# Reshaping an antibody's loops against the RimO TRAM domain

The starting design was an antibody Fv that sat across the loops and neighbouring strands of the TRAM domain of ribosomal protein uS12 methylthiotransferase RimO, from Protochlamydia amoebophila. Every structure here was computed, and every verdict on binding came from a prediction rather than a measurement.

Target sequence: KKMIGKKIAVVVEGYHPETELLMIGRHTGQCPDIDGQVLINDGRKVKAFGEIYTVEITDVADYDLVGHVI

Starting design: VH: QVQLVQSGGEVKKPGASVKVSCKASGYTDDSSYTSWVRQAPGQGLEWMGWIPPYFPHTKYAQKVQGRVSMTIDTHTSTANMELRSLRSDDTAVYYCAKGDLKRFTLSDYDDSYVWGQGTTVTVSS VL: DVVMTQSPLSLPVTLGQPASISCRSSQSLKSVLGKYLLSWFQQRPGQSPRRLIYKASNRASGVPDRFSGSGSGTDFTLKISRVEAEDVGVYYCMQDLKSSFTFGGGTKVEIK

Computed backbone of the complex, before any changes:
Amino acid sequence: KKMIGKKIAVVVEGYHPETELLMIGRHTGQCPDIDGQVLINDGRKVKAFGEIYTVEITDVADYDLVGHVI
Amino acid sequence: QVQLVQSGGEVKKPGASVKVSCKASGYTDDSSYTSWVRQAPGQGLEWMGWIPPYFPHTKYAQKVQGRVSMTIDTHTSTANMELRSLRSDDTAVYYCAKGDLKRFTLSDYDDSYVWGQGTTVTVSS
Amino acid sequence: DVVMTQSPLSLPVTLGQPASISCRSSQSLKSVLGKYLLSWFQQRPGQSPRRLIYKASNRASGVPDRFSGSGSGTDFTLKISRVEAEDVGVYYCMQDLKSSFTFGGGTKVEIK
């Protein structure tokens, strides 16, 4: 909730198992109170999995952050 | 608002190829993707494939896999679909459509879905 | 691929009366964020389709409020509260959850 609008570093790991329209990643420790994944709903700037990208957080769903690569 | 303008109708013989273009005019969001959908006379809508703006590459419906190529020129905002080795059952109206990758949100904002006017392709001997 | 099944295939309706169209998917359309990614399209005779409903229940911009969508999981419904002459056409559901964006077979609405 308070994370909405923040820009964090995320390791983009691959596609979400439910749908290839989402990517998933893990934050690099900037959000110690959040245990969930980072769901990426606009990964157009991702060039390779396993790399770090800046993600702007737009939503919070239970334990997951949602955002897009900037 | 985005408008999609497609190339004109074509009459082709079996075995030929056709290329249908789809130009976006007006403001376009970089998060959009392009789908191609066709509709045979008197039939329903059949998804043919799409161009996501990220890797991996295009995905095509199994029925046309191997005969179709879809590309997008971002400089001209023009998508192209080429269907090769045409058969009479490829006679249809071909539509391009643009949707938005940002559909996965908690909000109910309208993410826009826009269709071109359609391109009639007739394959006859 | 997600299979979309519509019923009925043909729906003759008296002007001013309600119409209801059913769409069933072969798997749940609930996204990881809890929204149902199901769209409804209207195709009037001789025209391109236009979107009426997105995320199962939200009217697209410019769509009259006589159109409403509902449903969850695998079962979805489009309702027209009072059918008007301009509502003649074929209505399609489409799942938006994953690529191979599959359509239902269509429901032809006509005035009897």
């Amino acid at each position: 909730k308070k994370m909405i609008g923040k820009k964090i570093a995320v390791v983009v790991e691959g596609y979400h198992p439910e749908t290839e329209l989402l990517m998933i990643g893990r934050h690099t420790g900037q959000c110690p109170d959040i245990d969930g994944q980072v769901l990426i709903n606009d990964g157009r700037k991702v060039k390779a999995f396993g790399e770090i990208y800046t993600v702007e957080i737009t939503d919070v769903a239970d334990y997951d952050l949602v955002g897009h690569v900037i | 608002q985005v408008q999609l303008v497609q190339s004109g109708g074509e009459v082709k013989k079996p075995g030929a190829s056709v290329k249908v273009s789809c130009k976006a005019s007006g403001y376009t969001d970089d998060s959009s993707y392009t789908s191609w959908v066709r509709q045979a006379p008197g039939q329903g809508l059949e998804w043919m494939g799409w161009i996501p703006p990220y890797f991996p590459h295009t995905k095509y419906a199994q029925k046309v896999q191997g005969r179709v190529s879809m590309t997008i020129d971002t400089h001209t905002s023009t998508a192209n679909m080429e269907l090769r080795s045409l058969r009479s059952d490829d006679t249809a109206v071909y539509y391009c459509a643009k949707g938005d990758l940002k559909r996965f949100t908690l909000s109910d904002y309208d993410d826009s879905y826009v269709w071109g006017q359609g391109t009639t392709v007739t394959v006859s001997s | 691929d997600v299979v979309m099944t519509q019923s009925p295939l043909s729906l003759p309706v008296t002007l001013g009366q309600p119409a209801s169209i059913s769409c069933r998917s072969s798997q749940s359309l609930k996204s990881v964020l809890g929204k149902y990614l199901l769209s409804w399209f209207q195709q009037r005779p001789g025209q391109s389709p236009r979107r009426l409903i997105y995320k199962a229940s939200n009217r697209a911009s410019g769509v009259p409020d006589r159109f409403s969508g509902s449903g969850s999981g695998t079962d979805f419904t489009l309702k027209i509260s009072r059918v008007e002459a301009e509502d003649v056409g074929v209505y399609y559901c489409m799942q938006d959850l994953k690529s191979s964006f599959t359509f239902g077979g269509g429901t032809k609405v006509e005035i009897k």

Numbering runs sequentially along each chain rather than following an antibody scheme. Binder residues are marked VH or VL, and unmarked residues belong to the target.

VH Trp50, VH Phe104 and VL Phe101 gathered around the target's Leu21, while VH Lys59 formed a salt bridge with Glu20. In CDR-H2, VH Tyr54 and VH Phe55 spread from Tyr15 to the loop running from Gly43 to Phe49. CDR-H3 reached Asn41 and Asp59, and CDR-L1 rested against Leu39 and Val66.

Each variant carried one substitution and was compared with the parent sequence, the best design up to that point.

## VH P56S

Replacing VH Pro56 with serine left predicted affinity about the same. The proline ring had rested against Tyr15, whereas the serine found no lasting partner. That CDR-H2 contact appeared dispensable, and the parent sequence stayed.

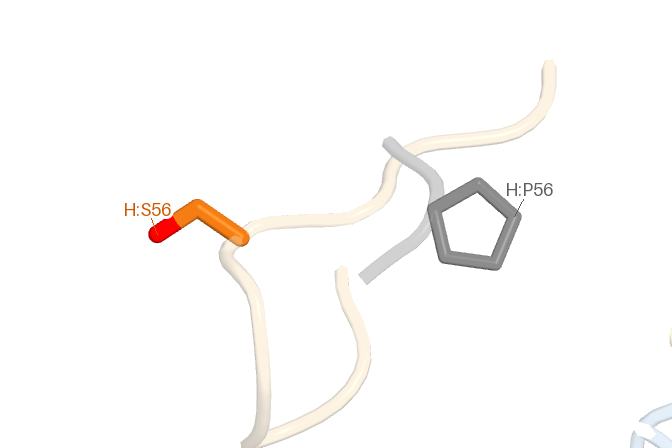
VH P56S with the old binder overlaid on the new pose, the old side chain gray and the new one orange; target residues, blue in these close-ups, are too distant to be drawn. Only one of the repeated predictions is pictured each time, with dashes for its possible hydrogen bonds; the discussion ignores those that don't recur across predictions.

## VH Y54I

VH Y54I made no real difference to the modelled interface. Tyrosine had touched Tyr15, Met23, Gly43 and Arg44 and hydrogen-bonded to the Glu20 backbone. Isoleucine, shorter and lacking a hydroxyl, kept only Gly43 and Arg44, suggesting that nonpolar cover there was enough. Tyrosine was retained.

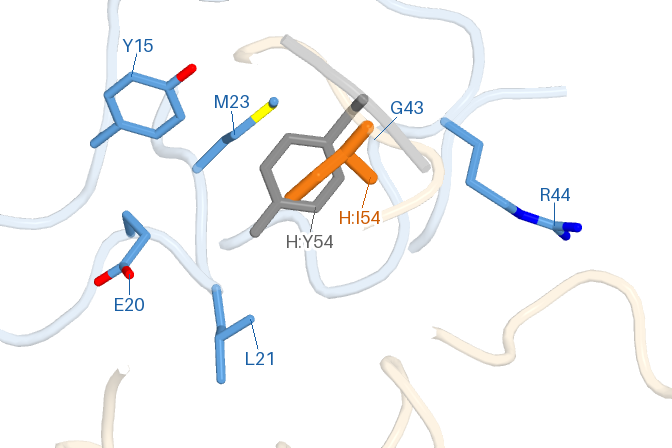
VH Y54I with target residues Tyr15, Glu20, Leu21, Met23, Gly43 and Arg44.

## VH T105H

With histidine in place of VH Thr105, predicted binding held level. The threonine in CDR-H3 had only grazed Asn41 and Asp59. The histidine could not be placed reliably, so its contacts offered no explanation, and it was not adopted.

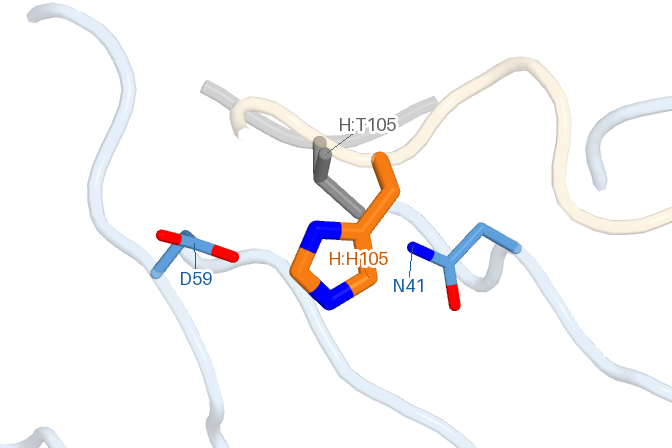
VH T105H with target residues Asn41 and Asp59.

## VH K59N

VH K59N also had little effect on predicted affinity, and lysine stayed. The salt bridge to Glu20 gave way to a glancing contact from the shorter, neutral asparagine, while VH Leu101 picked up Leu21. Salt bridges can be worth little once the cost of stripping water from both charges is paid, which may have applied here.

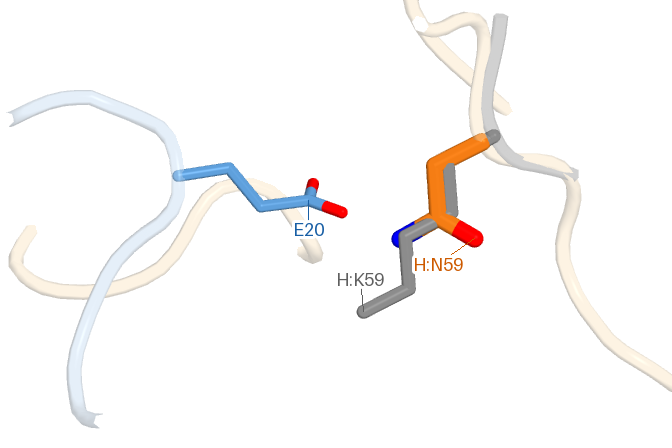
VH K59N near the target's Glu20, with the old binder overlaid on the new pose.

## VH P52L

Changing VH Pro52 to leucine was predicted to strengthen binding greatly, and this variant became the parent sequence. Proline had made no sustained contact, but leucine lay against Leu21, as did VH Leu101.

The rest of CDR-H2 changed partners too. VH His57 gained a hydrogen bond to Glu20, and VH Tyr54 left Tyr15 and moved its hydrogen bond from the backbone of Glu20 to that of Gly43. VH Phe55 lost its backbone bond to Tyr15. Because proline restricts the backbone, removing it may have let the loop settle differently.

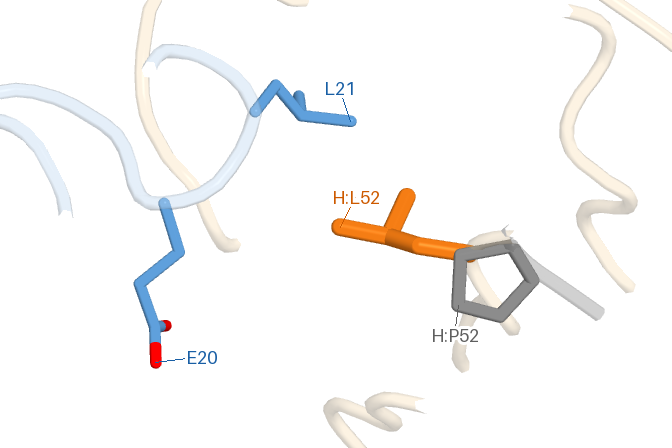
VH P52L with target residues Glu20 and Leu21.

## VL S31K

Lysine at VL position 31 left the modelled interface neither better nor worse. Like the serine it replaced in CDR-L1, it never engaged the target consistently, although the acidic Glu18 was nearby. Other contacts shuffled, with VL Lys30 reaching Glu18 and VL Leu33 taking over Leu39 from VL Val32. The substitution was dropped.

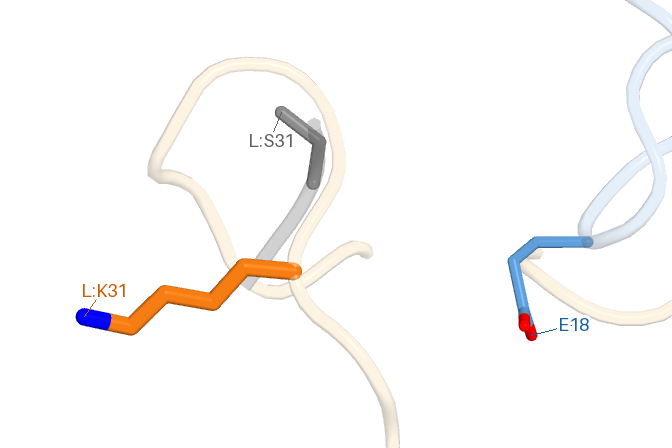
VL S31K with the target's Glu18.

## VH F55H

Predicted affinity hardly moved when VH Phe55 became histidine. Phenylalanine had lain along Val46, Lys47, Ala48 and Phe49. The smaller, polar ring kept Lys47 and hydrogen-bonded to the Val46 backbone, perhaps making up for the lost coverage. Elsewhere, the VH Lys59 salt bridge disappeared. Phenylalanine remained in the parent sequence.

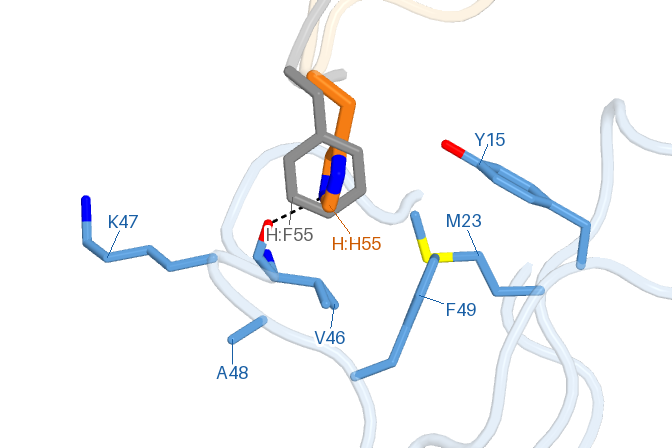
VH F55H with target residues including Val46, Lys47, Ala48 and Phe49.

## VH L52D

VH L52D gave about the same predicted affinity as its parent sequence, so leucine stayed. Aspartate gave up Leu21 without finding another partner. VH Tyr54 also lost Met23 and Gly43, while VH Phe55 picked up Met23.

Since a charged residue with no lasting contact did about as well as leucine, touching Leu21 was unlikely to be the main source of the earlier gain. What both residues shared was the absence of the proline ring, which pointed toward backbone freedom.

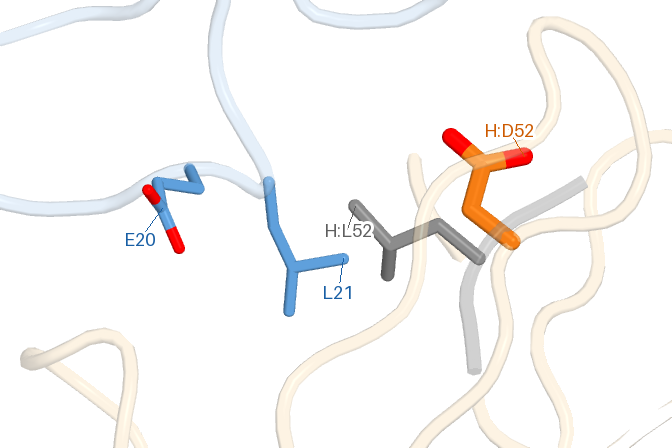
VH L52D with target residues Glu20 and Leu21.

## VH S31A

The modelled interface improved with VH S31A, which joined the parent sequence. Serine in CDR-H1 had touched Arg44, and alanine touched both Arg44 and Asp42, while VL Lys98 lost its packing against Glu18. A methyl group can nestle against the carbon portions of charged residues without burying a hydroxyl, a plausible reason for the gain.

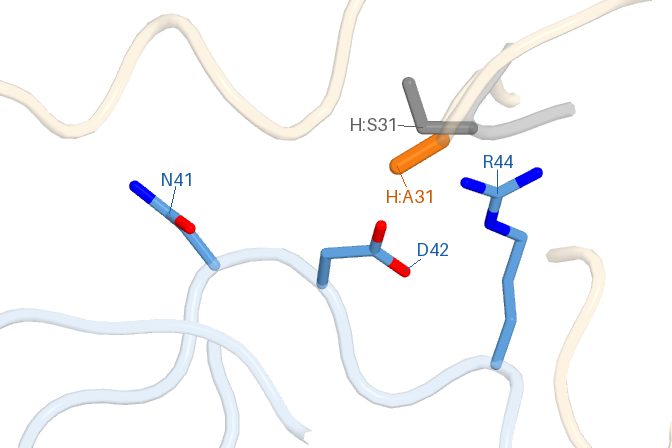
VH S31A with target residues Asn41, Asp42 and Arg44.

## VH A31Y

Tyrosine in place of VH Ala31 was predicted to weaken binding and was discarded. It kept Asp42 but lost Arg44. Hydrogen bonds also vanished between the VH Asp30 backbone and Arg44 and between VH His57 and Glu20. The ring may have been too bulky to let CDR-H1 sit close.

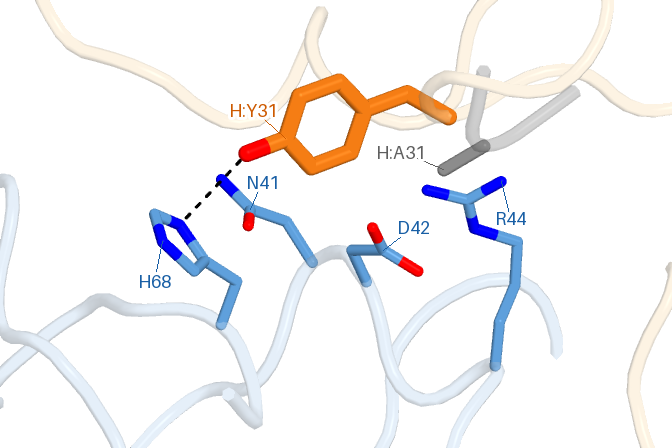
VH A31Y with target residues Asn41, Asp42, Arg44 and His68.

## VH H57W

Predicted affinity was lower for VH H57W, and histidine was kept. It had leaned on Tyr15 and Glu20 and hydrogen-bonded to the latter, whereas tryptophan held on to neither.

CDR-H2 recovered several starting contacts, including the bonds from VH Tyr54 to the Glu20 backbone and from the VH Phe55 backbone to Tyr15. Meanwhile, VH Ala31 lost both its partners. The compact, polar histidine probably helped hold the arrangement seen after VH P52L.

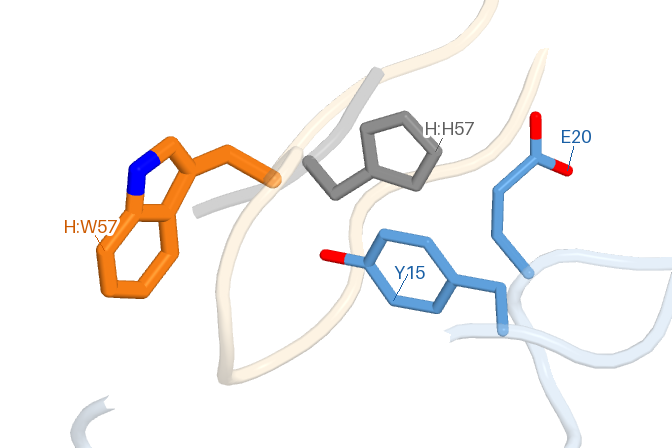
VH H57W with target residues Tyr15 and Glu20.

## VH A31D

With VH A31D, the modelled interface deteriorated, so alanine stayed. Aspartate still touched Arg44, but without a salt bridge, and it lost Asp42, whose like charge may have repelled it. VH Asp30 and VH Pro53 both let go of Arg44. Taken with serine and tyrosine, this suggested a site suited to a small, nonpolar side chain.

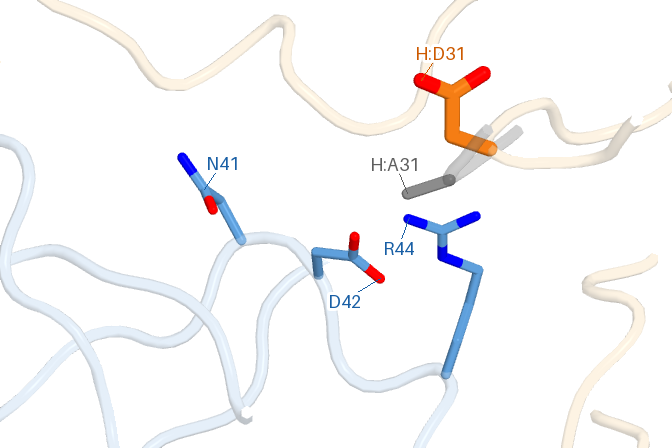
VH A31D with target residues Asn41, Asp42 and Arg44.

## VL F101A

Trimming VL Phe101 to alanine left predicted binding essentially unchanged. The CDR-L3 contact with Leu21 went, as did the hydrogen bonds from VL Ser99 to Glu20. However, VH Trp50 gained a hydrogen bond to Glu20 and VH Leu52 moved against it, so neighbours may have compensated. The parent sequence kept its phenylalanine.

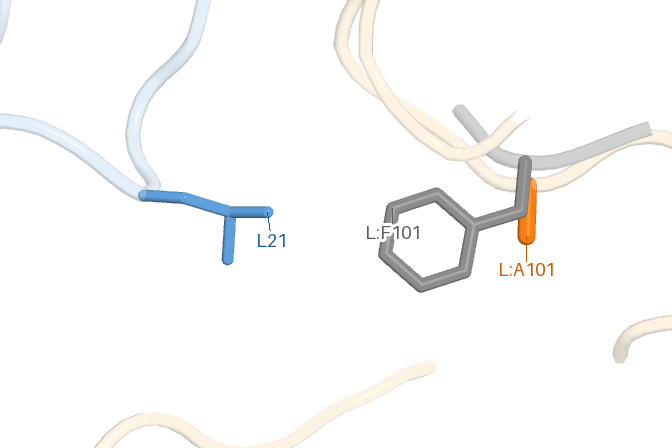
VL F101A with the target's Leu21.

## VL S31N

Asparagine at VL position 31 raised predicted affinity and was carried forward. Serine had made no lasting contact, and asparagine only brushed Glu18, while the VH Asp30 backbone lost its hydrogen bond to Arg44. These contacts did not explain the gain. An effect on the shape of CDR-L1 that lysine lacked was possible, but unproven.

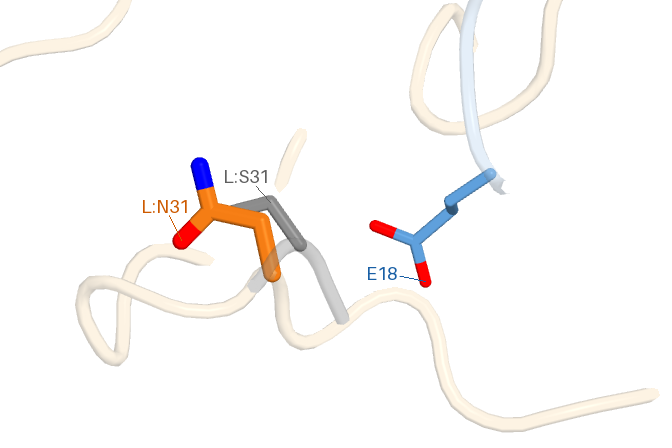
VL S31N with the target's Glu18.

## VL S100L

VL S100L brought no appreciable change in the modelled interface and was left out. Neither serine nor leucine at this CDR-L3 position kept contact with the target, so the extra nonpolar surface apparently had nothing to cover.

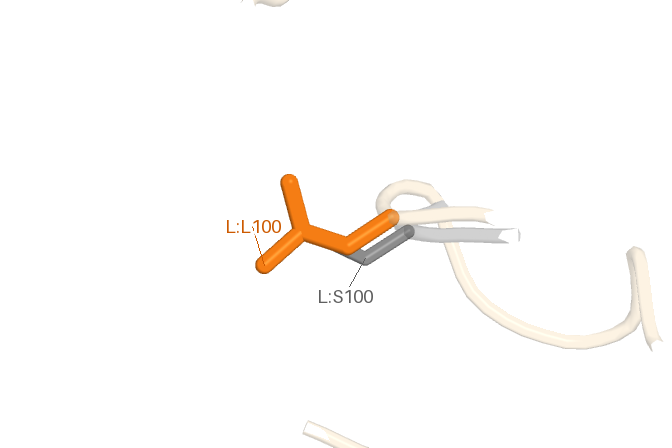
VL S100L, with no target residue near enough to be drawn.

## VH K59L

Swapping VH Lys59 for leucine left predicted affinity about where it was, and lysine was retained. The salt bridge to Glu20 again dwindled to a faint touch. With both a polar and a nonpolar replacement tolerated, that charge pair seemed to contribute little.

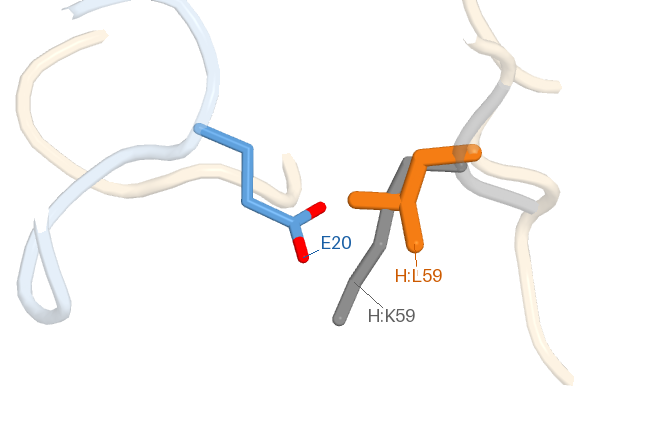
VH K59L with the target's Glu20.

## The resulting design

The best design combined VH P52L, VH S31A and VL S31N. Its predicted affinity was far higher than that of the starting design, although confidence in the modelled interface was only moderate.

Final design: VH: QVQLVQSGGEVKKPGASVKVSCKASGYTDDASYTSWVRQAPGQGLEWMGWILPYFPHTKYAQKVQGRVSMTIDTHTSTANMELRSLRSDDTAVYYCAKGDLKRFTLSDYDDSYVWGQGTTVTVSS VL: DVVMTQSPLSLPVTLGQPASISCRSSQSLKNVLGKYLLSWFQQRPGQSPRRLIYKASNRASGVPDRFSGSGSGTDFTLKISRVEAEDVGVYYCMQDLKSSFTFGGGTKVEIK

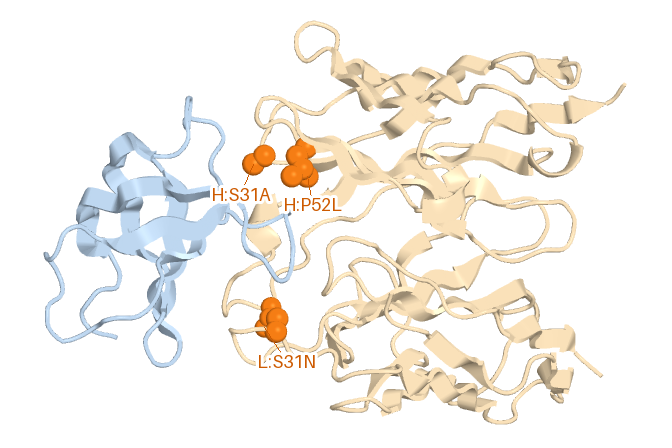
The whole final complex, with the target pale blue, the binder pale orange and the side chains that differ from the start shown as orange spheres.

## What this target wants from a binder

The predictions centred the interface on the target's Glu18 to Leu22 loop. Leu21 was surrounded by aromatic and aliphatic side chains, including VH Tyr33, Trp50, Leu52, Leu101 and Phe104, while VH His57 and VL Ser99 hydrogen-bonded to Glu20. VH Tyr54 and VH Phe55 covered the Gly43 to Phe49 loop, and CDR-H3 bonded to Asn41 and Asp59. Many of these positions were never varied, so their individual worth remained unknown.

The clearest predicted preferences were for a residue other than proline at VH 52, a small nonpolar side chain at VH 31 beside Asp42 and Arg44, and a compact hydrogen-bonding histidine at VH 57. Asparagine was favored at VL 31, for unclear reasons. The predictions disfavored bulk or negative charge at VH 31 and tryptophan at VH 57, but tolerated smaller side chains at VH 54, VH 55 and VL 101, as well as loss of the Glu20 salt bridge. Overall, they seemed to favor loops that could settle closely against the target more than any one charge pair or large ring.